# Side-chain swaps in a nanobody against a TetR-type protein

The site studied here, on an HTH tetR-type domain-containing protein from Actinomycetes, is a largely helical surface where charged and polar groups lie among nonpolar side chains. A binder has to cover the nonpolar parts while offsetting the cost of stripping water from their polar neighbours.

Target sequence: MVDRAVKNPYPVRMARPRSFDEKQVLNAVRDQFWDAGYAATSLEDLMRVSGLGKGSLYAAFGDKRQLFLRALRSYTDDSHGHLREALAEAPRALDALRMLLEAPIDDSTGADARRGCLMANSTCELGNADPEVLDHAHRTYETSTALIGDCVARAQREGDLPAGADPIALARALLAAQQGLVFMSRTGLDAATLTATARSLAAQLLPDHSGD

Starting nanobody (VHH) sequence: EVQLVESGGGVVQPGRSLRLSCAASGFTLSYYEMHWVRQAPGKGLEWIGNIKYGGSTNYNPSLKSLVTISRDDSTNTLYLQMNSLRAEDTAIYYCAREKRFLYGGISPGDESFSWGKGTLVTVSS

In silico complex, binder last:
């Protein structure tokens, strides 16, 4: 009771029933693909997690590949929404940039499954075989770079980062570092080691310096 | 070992104010969107409000004038200030951490929250 009601305090009031049902299906199949990967996910798995029969599932979304691409785009769209919000809401842009490196570690070190990043996982599994997956990965990382770069530029205007640094180059470095930390978390590395790594990366890429 | 421990509940008279605390351990509180939720006897869960990473707050419109959510990052503690308490405010009050990954997306329908054990507030004459 407590878990379901609280996890979804807004959706009934904010979404149309058909759109809500479709999003719920996409989230369920996304989680299946995220946990098992593309190749290891069967039609029976997709029917089980979505609650749809084969005909309904494919009529709504197309074949397995088209369903996967829909789920992947949904994942990256949601991720960009969260990133944009997190970067915009921090009182100081430098603090948001540090959070980018440190926050994923806090969640990734639990006793639960270590899922990593679905975009990165999919690039590793499918990037050599599926040009559309590779193209989507490129666009996803370019969007993330732009969002982080805007935040770097804000930190420069606030006086917390050197004005001469290239915001896009630093944004790419931060994104690579964040993705590396998320990948390393999948290996079962302990929380203390991941935290120390995140803090070292933040110290190297975002020196603790005001008035620059 | 994420833990959330609510405190500050008890019996309070109508019209009075009460501040609840939620002590967080095992994570940095300010990196997460934190929520207060309550459950009156025999009722479903009612969302009170949240505080986001940057400190901005949103409230259930029916409670907006009566509650304030804040946090103290130095003590890793979340607060709920409740004013002008009424008998219908009698409930178990929970704090909850919303799981959010940058690139680990969270669906509103998923089991994406960590919960405290709750603290009972009884508003009684």
């Amino acid at each position: 009771m407590v878990d379901r009601a609280v996890k979804n305090p807004y959706p009934v009031r904010m979404a149309r029933p058909r759109s809500f049902d479709e999003k719920q299906v996409l989230n369920a199949v996304r989680d299946q693909f995220w946990d098992a990967g593309y190749a290891a996910t069967s039609l029976e798995d997709l029917m089980r997690v979505s609650g749809l029969g084969k005909g309904s599932l494919y009529a709504a979304f197309g074949d397995k590949r088209q369903l996967f691409l829909r789920a992947l785009r949904s994942y990256t769209d949601d991720s960009h929404g969260h990133l944009r919000e997190a970067l915009a809401e921090a009182p100081r842009a430098l603090d948001a940039l540090r959070m980018l490196l440190e926050a994923p570690i806090d969640d990734s070190t639990g006793a639960d499954a270590r899922r990593g990043c679905l975009m990165a996982n999919s690039t590793c599994e499918l990037g050599n075989a599926d040009p559309e997956v590779l193209d989507h990965a490129h666009r996803t990382y370019e969007t993330s770079t732009a969002l982080i770069g805007d935040c770097v530029a804000r930190a420069q205007r606030e006086g917390d980062l050197p004005a001469g640094a290239d915001p896009i180059a630093l944004a790419r470095a931060l994104l690579a570092a964040q993705q590396g930390l998320v990948f390393m978390s999948r290996t079962g590395l302990d929380a203390a080691t991941l935290t120390a790594t995140a803090r070292s990366l933040a110290a190297q890429l975002l020196p603790d310096h005001s008035g620059d | 070992e994420v833990q959330l421990v609510e405190s500050g509940g008890g019996v309070v008279q109508p019209g009075r104010s009460l501040r609840l605390s939620c002590a967080a351990s095992g994570f940095t509180l300010s990196y997460y969107e934190m929520h207060w939720v309550r459950q009156a006897p025999g009722k479903g869960l009612e969302w009170i409000g949240n505080i986001k990473y940057g400190g901005s707050t949103n409230y259930n419109p029916s409670l907006k004038s009566l509650v304030t959510i804040s946090r103290d990052d130095s003590t890793n503690t979340l607060y709920l200030q409740m004013n002008s308490l009424r008998a219908e405010d009698t409930a178990i009050y929970y704090c909850a951490r919303e799981k959010r990954f940058l690139y680990g997306g969270i669906s509103p329908g998923d089991e994406s929250f960590s919960w405290g054990k709750g603290t009972l507030v009884t508003v009684s004459s």

All structures and outcomes below are computed predictions, and none has been checked by experiment. Residues are numbered sequentially along each chain, not by an antibody scheme. Each mutant carries one swap in the binder and is compared with the incumbent, the best design up to that point.

## p.Phe113Leu

The CDR3 swap p.Phe113Leu leaves predicted binding about the same. An aromatic ring gives way to a smaller aliphatic group, but neither design has a reliably modelled complex, so no contacts can be assigned. The starting design remains the incumbent.

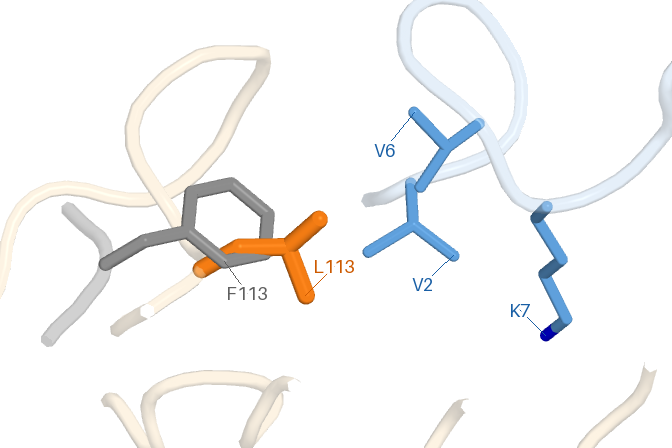
Binder swap p.Phe113Leu, with the old side chain in gray, the new one in orange, and target Val2, Val6 and Lys7 in blue. Each close-up shows one of several predicted models, with close polar atoms joined by dashes; only those that persist from model to model count as bonds in the text.

## p.Glu111Asp

Also in CDR3, p.Glu111Asp is expected neither to help nor to hurt. The side chain keeps its negative charge and loses one methylene group. The binder's placement stays uncertain, and the swap is not kept.

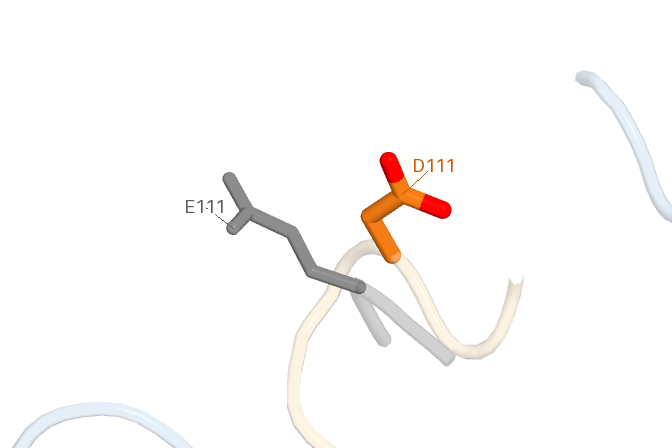
Binder swap p.Glu111Asp, with the old binder laid onto the new pose and no target residue close enough to draw.

## p.Lys52Ser

Predicted binding is essentially unchanged by p.Lys52Ser in CDR2. A long cationic side chain becomes a short neutral one, yet the nanobody docks convincingly with neither. The incumbent keeps Lys52.

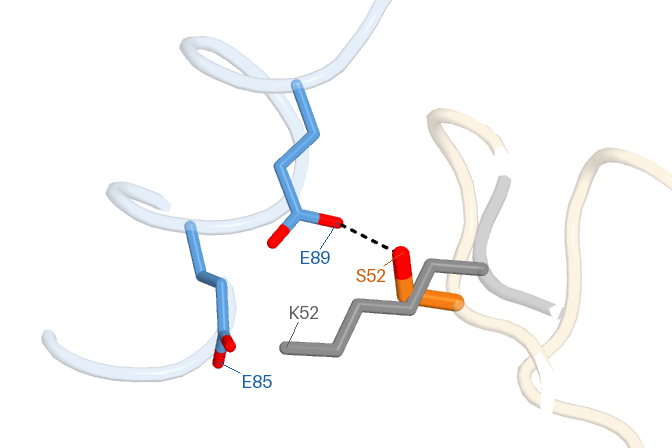
Binder swap p.Lys52Ser, shown with target Glu85 and Glu89.

## p.Gly54Glu

The CDR2 swap p.Gly54Glu is predicted to weaken binding and is dropped. Glutamate adds bulk and charge while restricting the backbone. Both complexes are too uncertain for contacts to show which of these matters.

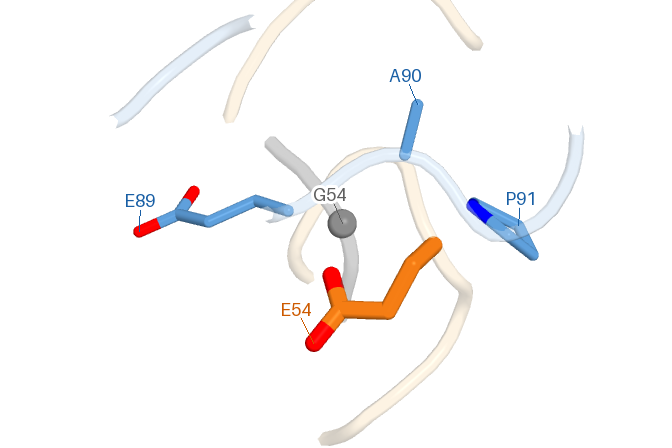
Binder swap p.Gly54Glu, shown with target Glu89, Ala90 and Pro91.

## p.Phe27Val

In CDR1, p.Phe27Val is expected to enhance affinity. With Phe27 the binder has no dependable placement, whereas the mutant takes a defined position with Val27 resting against target Asp106. The smaller, branched side chain may let CDR1 settle against the target, although there are no earlier contacts for comparison. This mutant becomes the incumbent.

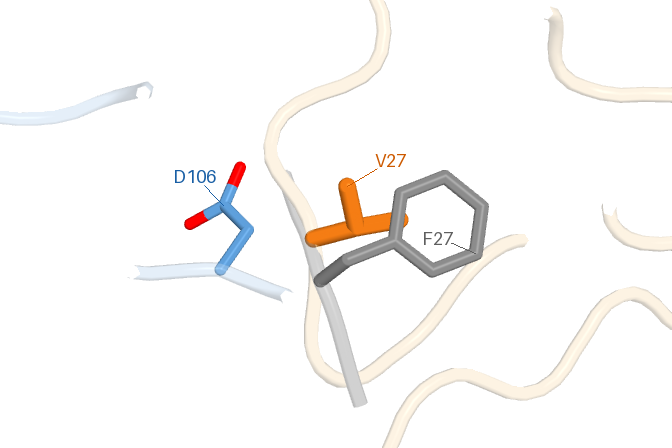
Binder swap p.Phe27Val, shown with target Asp106.

## p.Tyr31Val

Predicted binding is weaker with p.Tyr31Val in CDR1. The incumbent's Tyr31 lies against target Met99, Glu102 and Ala103 and forms a hydrogen bond with Glu102, while the mutant cannot be placed reliably. Valine offers neither a broad ring nor a side-chain donor, and either loss could matter on this part of the helix. Tyr31 stays.

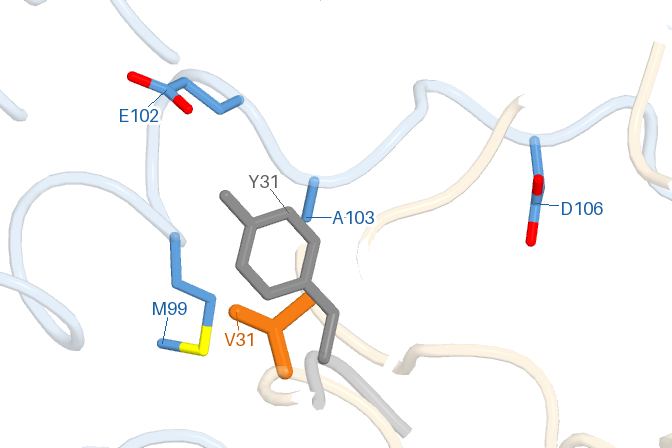
Binder swap p.Tyr31Val, shown with target Met99, Glu102, Ala103 and Asp106.

## p.Arg97Asn

The CDR3 swap p.Arg97Asn makes little difference to predicted affinity. Arg97 forms a salt bridge with target Asp107, whereas Asn97 has no lasting contact, and the binder shifts. Binder Tyr32 loses its hydrogen bond to the target Ala103 backbone, and binder Lys99 and Phe101 lose their packing against target Asp107 and Tyr75, respectively.

In exchange, target Asp106 gains hydrogen bonds from the backbone and side chain of binder Thr28, along with packing from binder Tyr31. These gains plausibly balance the losses. The incumbent keeps Arg97.

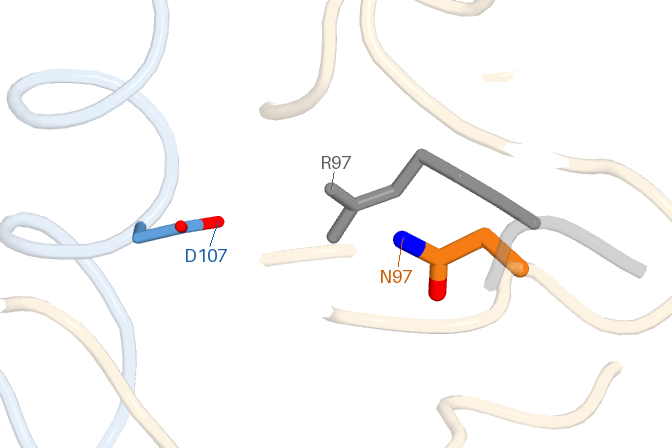
Binder swap p.Arg97Asn, shown with target Asp107.

## p.Tyr32Lys

In CDR1, p.Tyr32Lys is expected to hurt. Tyr32 packs against target Asp106 and forms hydrogen bonds with both that residue and the target Ala103 backbone. Lysine could in principle pair with the aspartate, but the mutant has no well-defined complex. A flexible, charged chain seems a poor substitute for a hydroxyl held on a rigid ring, and the swap is discarded.

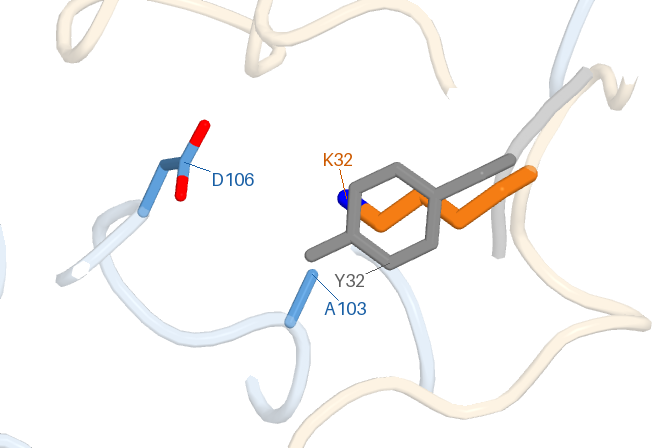
Binder swap p.Tyr32Lys, shown with target Ala103 and Asp106.

## p.Tyr31Asn

The swap p.Tyr31Asn is expected to reduce affinity and is not kept. Asparagine can donate a hydrogen bond, but it is probably too short to reach target Glu102 while covering Met99 and Ala103 as tyrosine does. The binder's position again becomes uncertain, suggesting that polarity alone is insufficient here.

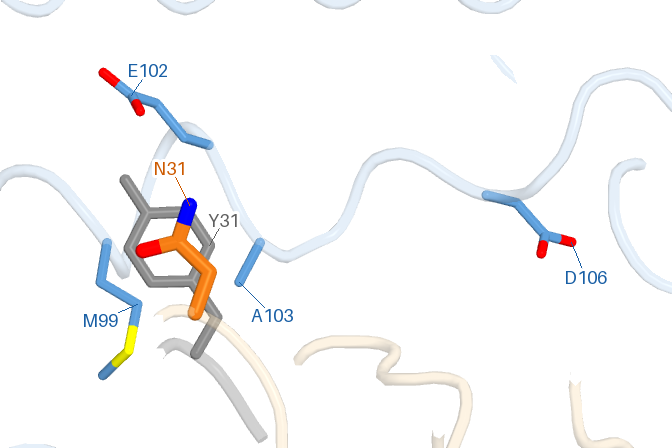
Binder swap p.Tyr31Asn, shown with target Met99, Glu102, Ala103 and Asp106.

## p.Tyr31Leu

With p.Tyr31Leu, predicted binding is weaker. Leucine is a reasonable nonpolar partner for target Met99, but it lacks tyrosine's flat face and cannot form the hydrogen bond to target Glu102. No trustworthy complex emerges to separate these explanations, and the incumbent stands.

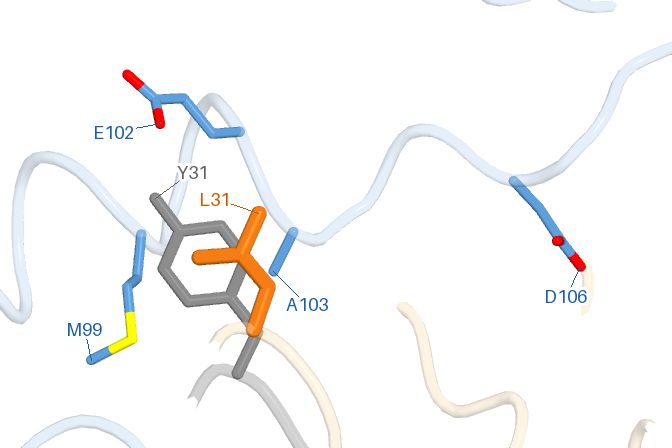
Binder swap p.Tyr31Leu, shown with target Met99, Glu102, Ala103 and Asp106.

## p.Gly54Lys

In CDR2, p.Gly54Lys is predicted to weaken binding. Gly54 only grazes target Glu89, Ala90 and Pro91, where a helix runs into a loop. Despite a charge complementary to that glutamate, the lysine mutant has no settled placement. Since long side chains of both charges are disfavored, limited room or a need for glycine's backbone freedom is the likelier cause. Gly54 stays.

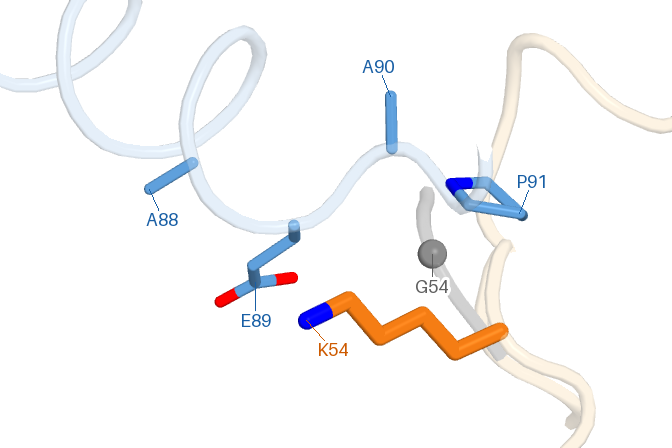
Binder swap p.Gly54Lys, shown with target Ala88, Glu89, Ala90 and Pro91.

## p.Tyr32Ile

Predicted binding is much weaker with p.Tyr32Ile, which is rejected. The isoleucine side chain cannot reproduce tyrosine's hydrogen bonds to target Asp106 and the Ala103 backbone, and the complex is no longer well defined. A branched hydrocarbon may suit these polar groups even less than lysine does.

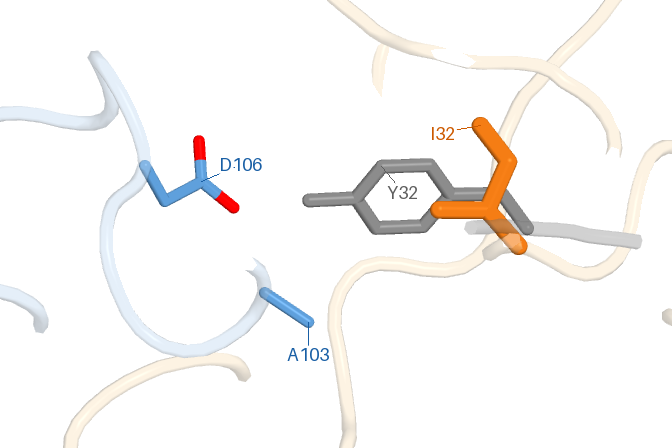
Binder swap p.Tyr32Ile, shown with target Ala103 and Asp106.

## p.Tyr103Phe

The CDR3 swap p.Tyr103Phe is predicted to strengthen binding greatly. Tyr103 sits against target Ser79, Cys117, Thr140 and Ser144, with hydrogen bonds to His80 and Ser144. Phe103 gives up both bonds, packs among target Thr76, Ser79, His80, Cys117 and Thr140, and forms a backbone hydrogen bond to target Gln179. A buried hydroxyl must repay the cost of leaving water, so one reading is that its bonds contribute little and the ring seats better without it.

Elsewhere, binder Tyr53 and Leu102 gain packing against target Ala90 and Met99, respectively, while binder Tyr31 and Lys52 lose theirs against target Ala103 and Glu89. Binder Asp110 also comes close to the like-charged target Asp31. The mutant, carrying Val27 and Phe103, becomes the incumbent.

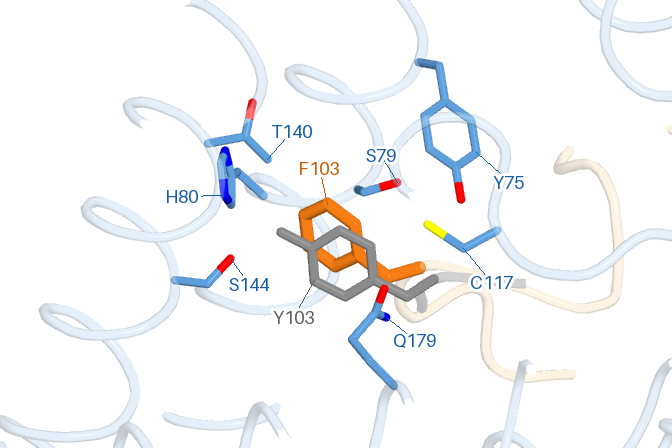
Binder swap p.Tyr103Phe, shown with target Tyr75, Ser79, His80, Cys117, Thr140, Ser144 and Gln179.

## p.Tyr31Leu revisited

Applied to this incumbent, p.Tyr31Leu is expected to reduce affinity sharply. Tyr31 lies against target Met99 and Glu102, whereas Leu31 touches target Asp95 and Met99 and leaves Glu102. The neighbouring binder Tyr32 loses its packing against target Ala103 and both of its hydrogen bonds, which suggests that the ring at position 31 helps hold CDR1 in place. A new contact between binder Pro108 and target Trp34 apparently fails to compensate, and Tyr31 is retained.

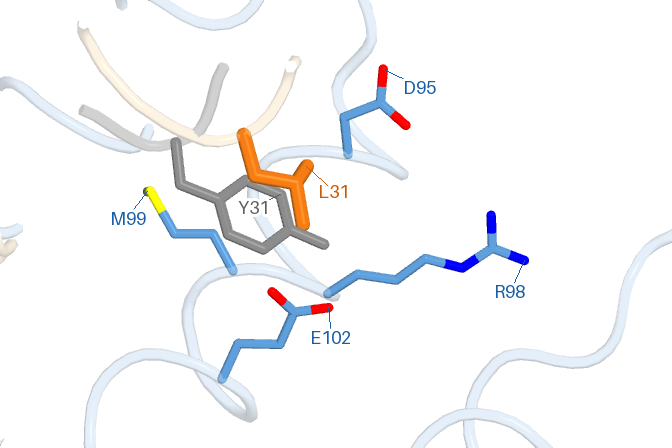
Binder swap p.Tyr31Leu, shown with target Asp95, Arg98, Met99 and Glu102.

## p.Tyr53Phe

In CDR2, p.Tyr53Phe is expected to help. Tyr53 contacts target Ala86, Glu89, Ala90 and Met99. Phe53 leaves Ala86, keeps the others and adds target Pro91, Asp95 and Ala96. Its backbone forms a hydrogen bond with target Glu89, which also gains a salt bridge to binder Arg100. Without the hydroxyl, the ring probably fits more closely into this patch of alanine, proline and methionine. The swap is carried forward.

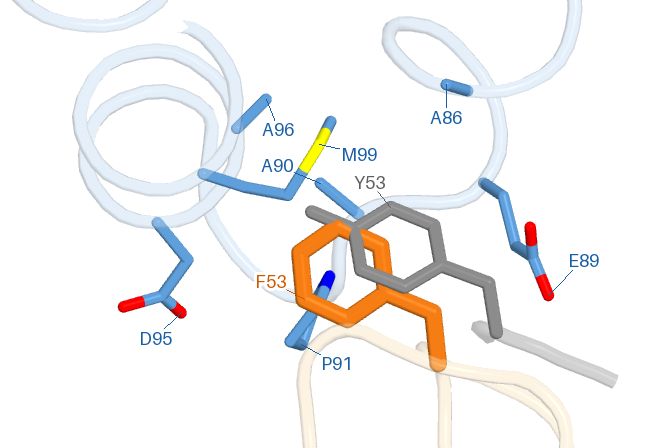
Binder swap p.Tyr53Phe, shown with target Ala86, Glu89, Ala90, Pro91, Asp95, Ala96 and Met99.

## p.Tyr31Trp

Predicted binding holds about level with p.Tyr31Trp. Like Tyr31 in the incumbent, Trp31 covers target Arg98, Met99 and Glu102 and forms a hydrogen bond with Glu102, and it also reaches target Asp95. Binder Thr28 gains a hydrogen bond to target Glu102, while binder Phe101 loses contact with target Tyr75 and Asp78. Tryptophan is probably tolerated because it too combines an aromatic face with a donor. The incumbent keeps Tyr31.

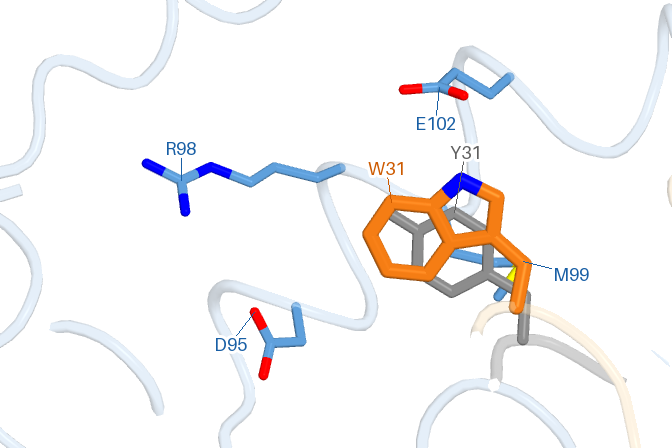
Binder swap p.Tyr31Trp, shown with target Asp95, Arg98, Met99 and Glu102.

## The resulting design and its interface

The best design combines p.Phe27Val, p.Tyr53Phe and p.Tyr103Phe. Its predicted binding is far stronger than that of the starting nanobody, and its interface is modelled with confidence.

Final sequence: EVQLVESGGGVVQPGRSLRLSCAASGVTLSYYEMHWVRQAPGKGLEWIGNIKFGGSTNYNPSLKSLVTISRDDSTNTLYLQMNSLRAEDTAIYYCAREKRFLFGGISPGDESFSWGKGTLVTVSS

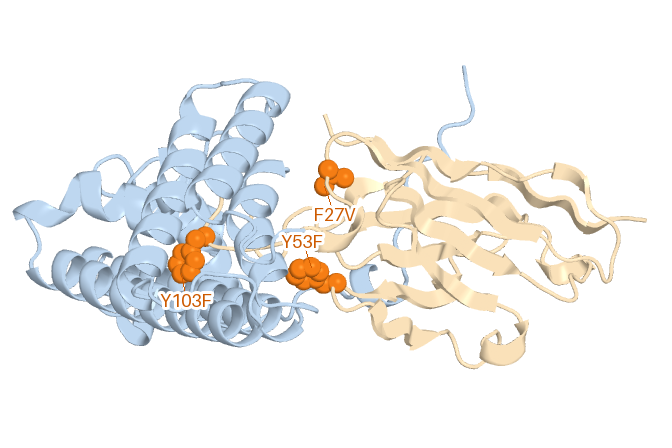
The whole final complex, with the target in pale blue, the binder in pale orange and the side chains that differ from the start as orange spheres.

The predictions favor a nonpolar stretch in CDR3, with phenylalanine preferred to tyrosine at binder position 103, beside target His80, Cys117 and Thr140. Binder Phe101 lies against target Trp34, Tyr75 and His82, and binder Leu102 against target Leu83, Met99 and Pro104, although neither position is varied here. The backbones of Leu102 and Phe103 form hydrogen bonds with target Gln178 and Gln179. Around them, binder Arg97, Arg100 and Asp110 form salt bridges with target Asp107, Glu89 and Arg115, respectively, and the first of these appears replaceable.

In CDR1, the models prefer valine to phenylalanine at position 27, an aromatic donor (tyrosine or tryptophan) at 31 facing target Met99 and Glu102, and tyrosine at 32 facing target Ala103 and Asp106. In CDR2, they favor phenylalanine at 53 and glycine at 54.

The predictions argue against aliphatic or short polar side chains at binder position 31, lysine or isoleucine at 32, and long charged side chains at 54. Overall, they favor aromatic rings that carry a hydrogen-bond donor at positions 31 and 32, and plain phenyl rings at 53 and 103.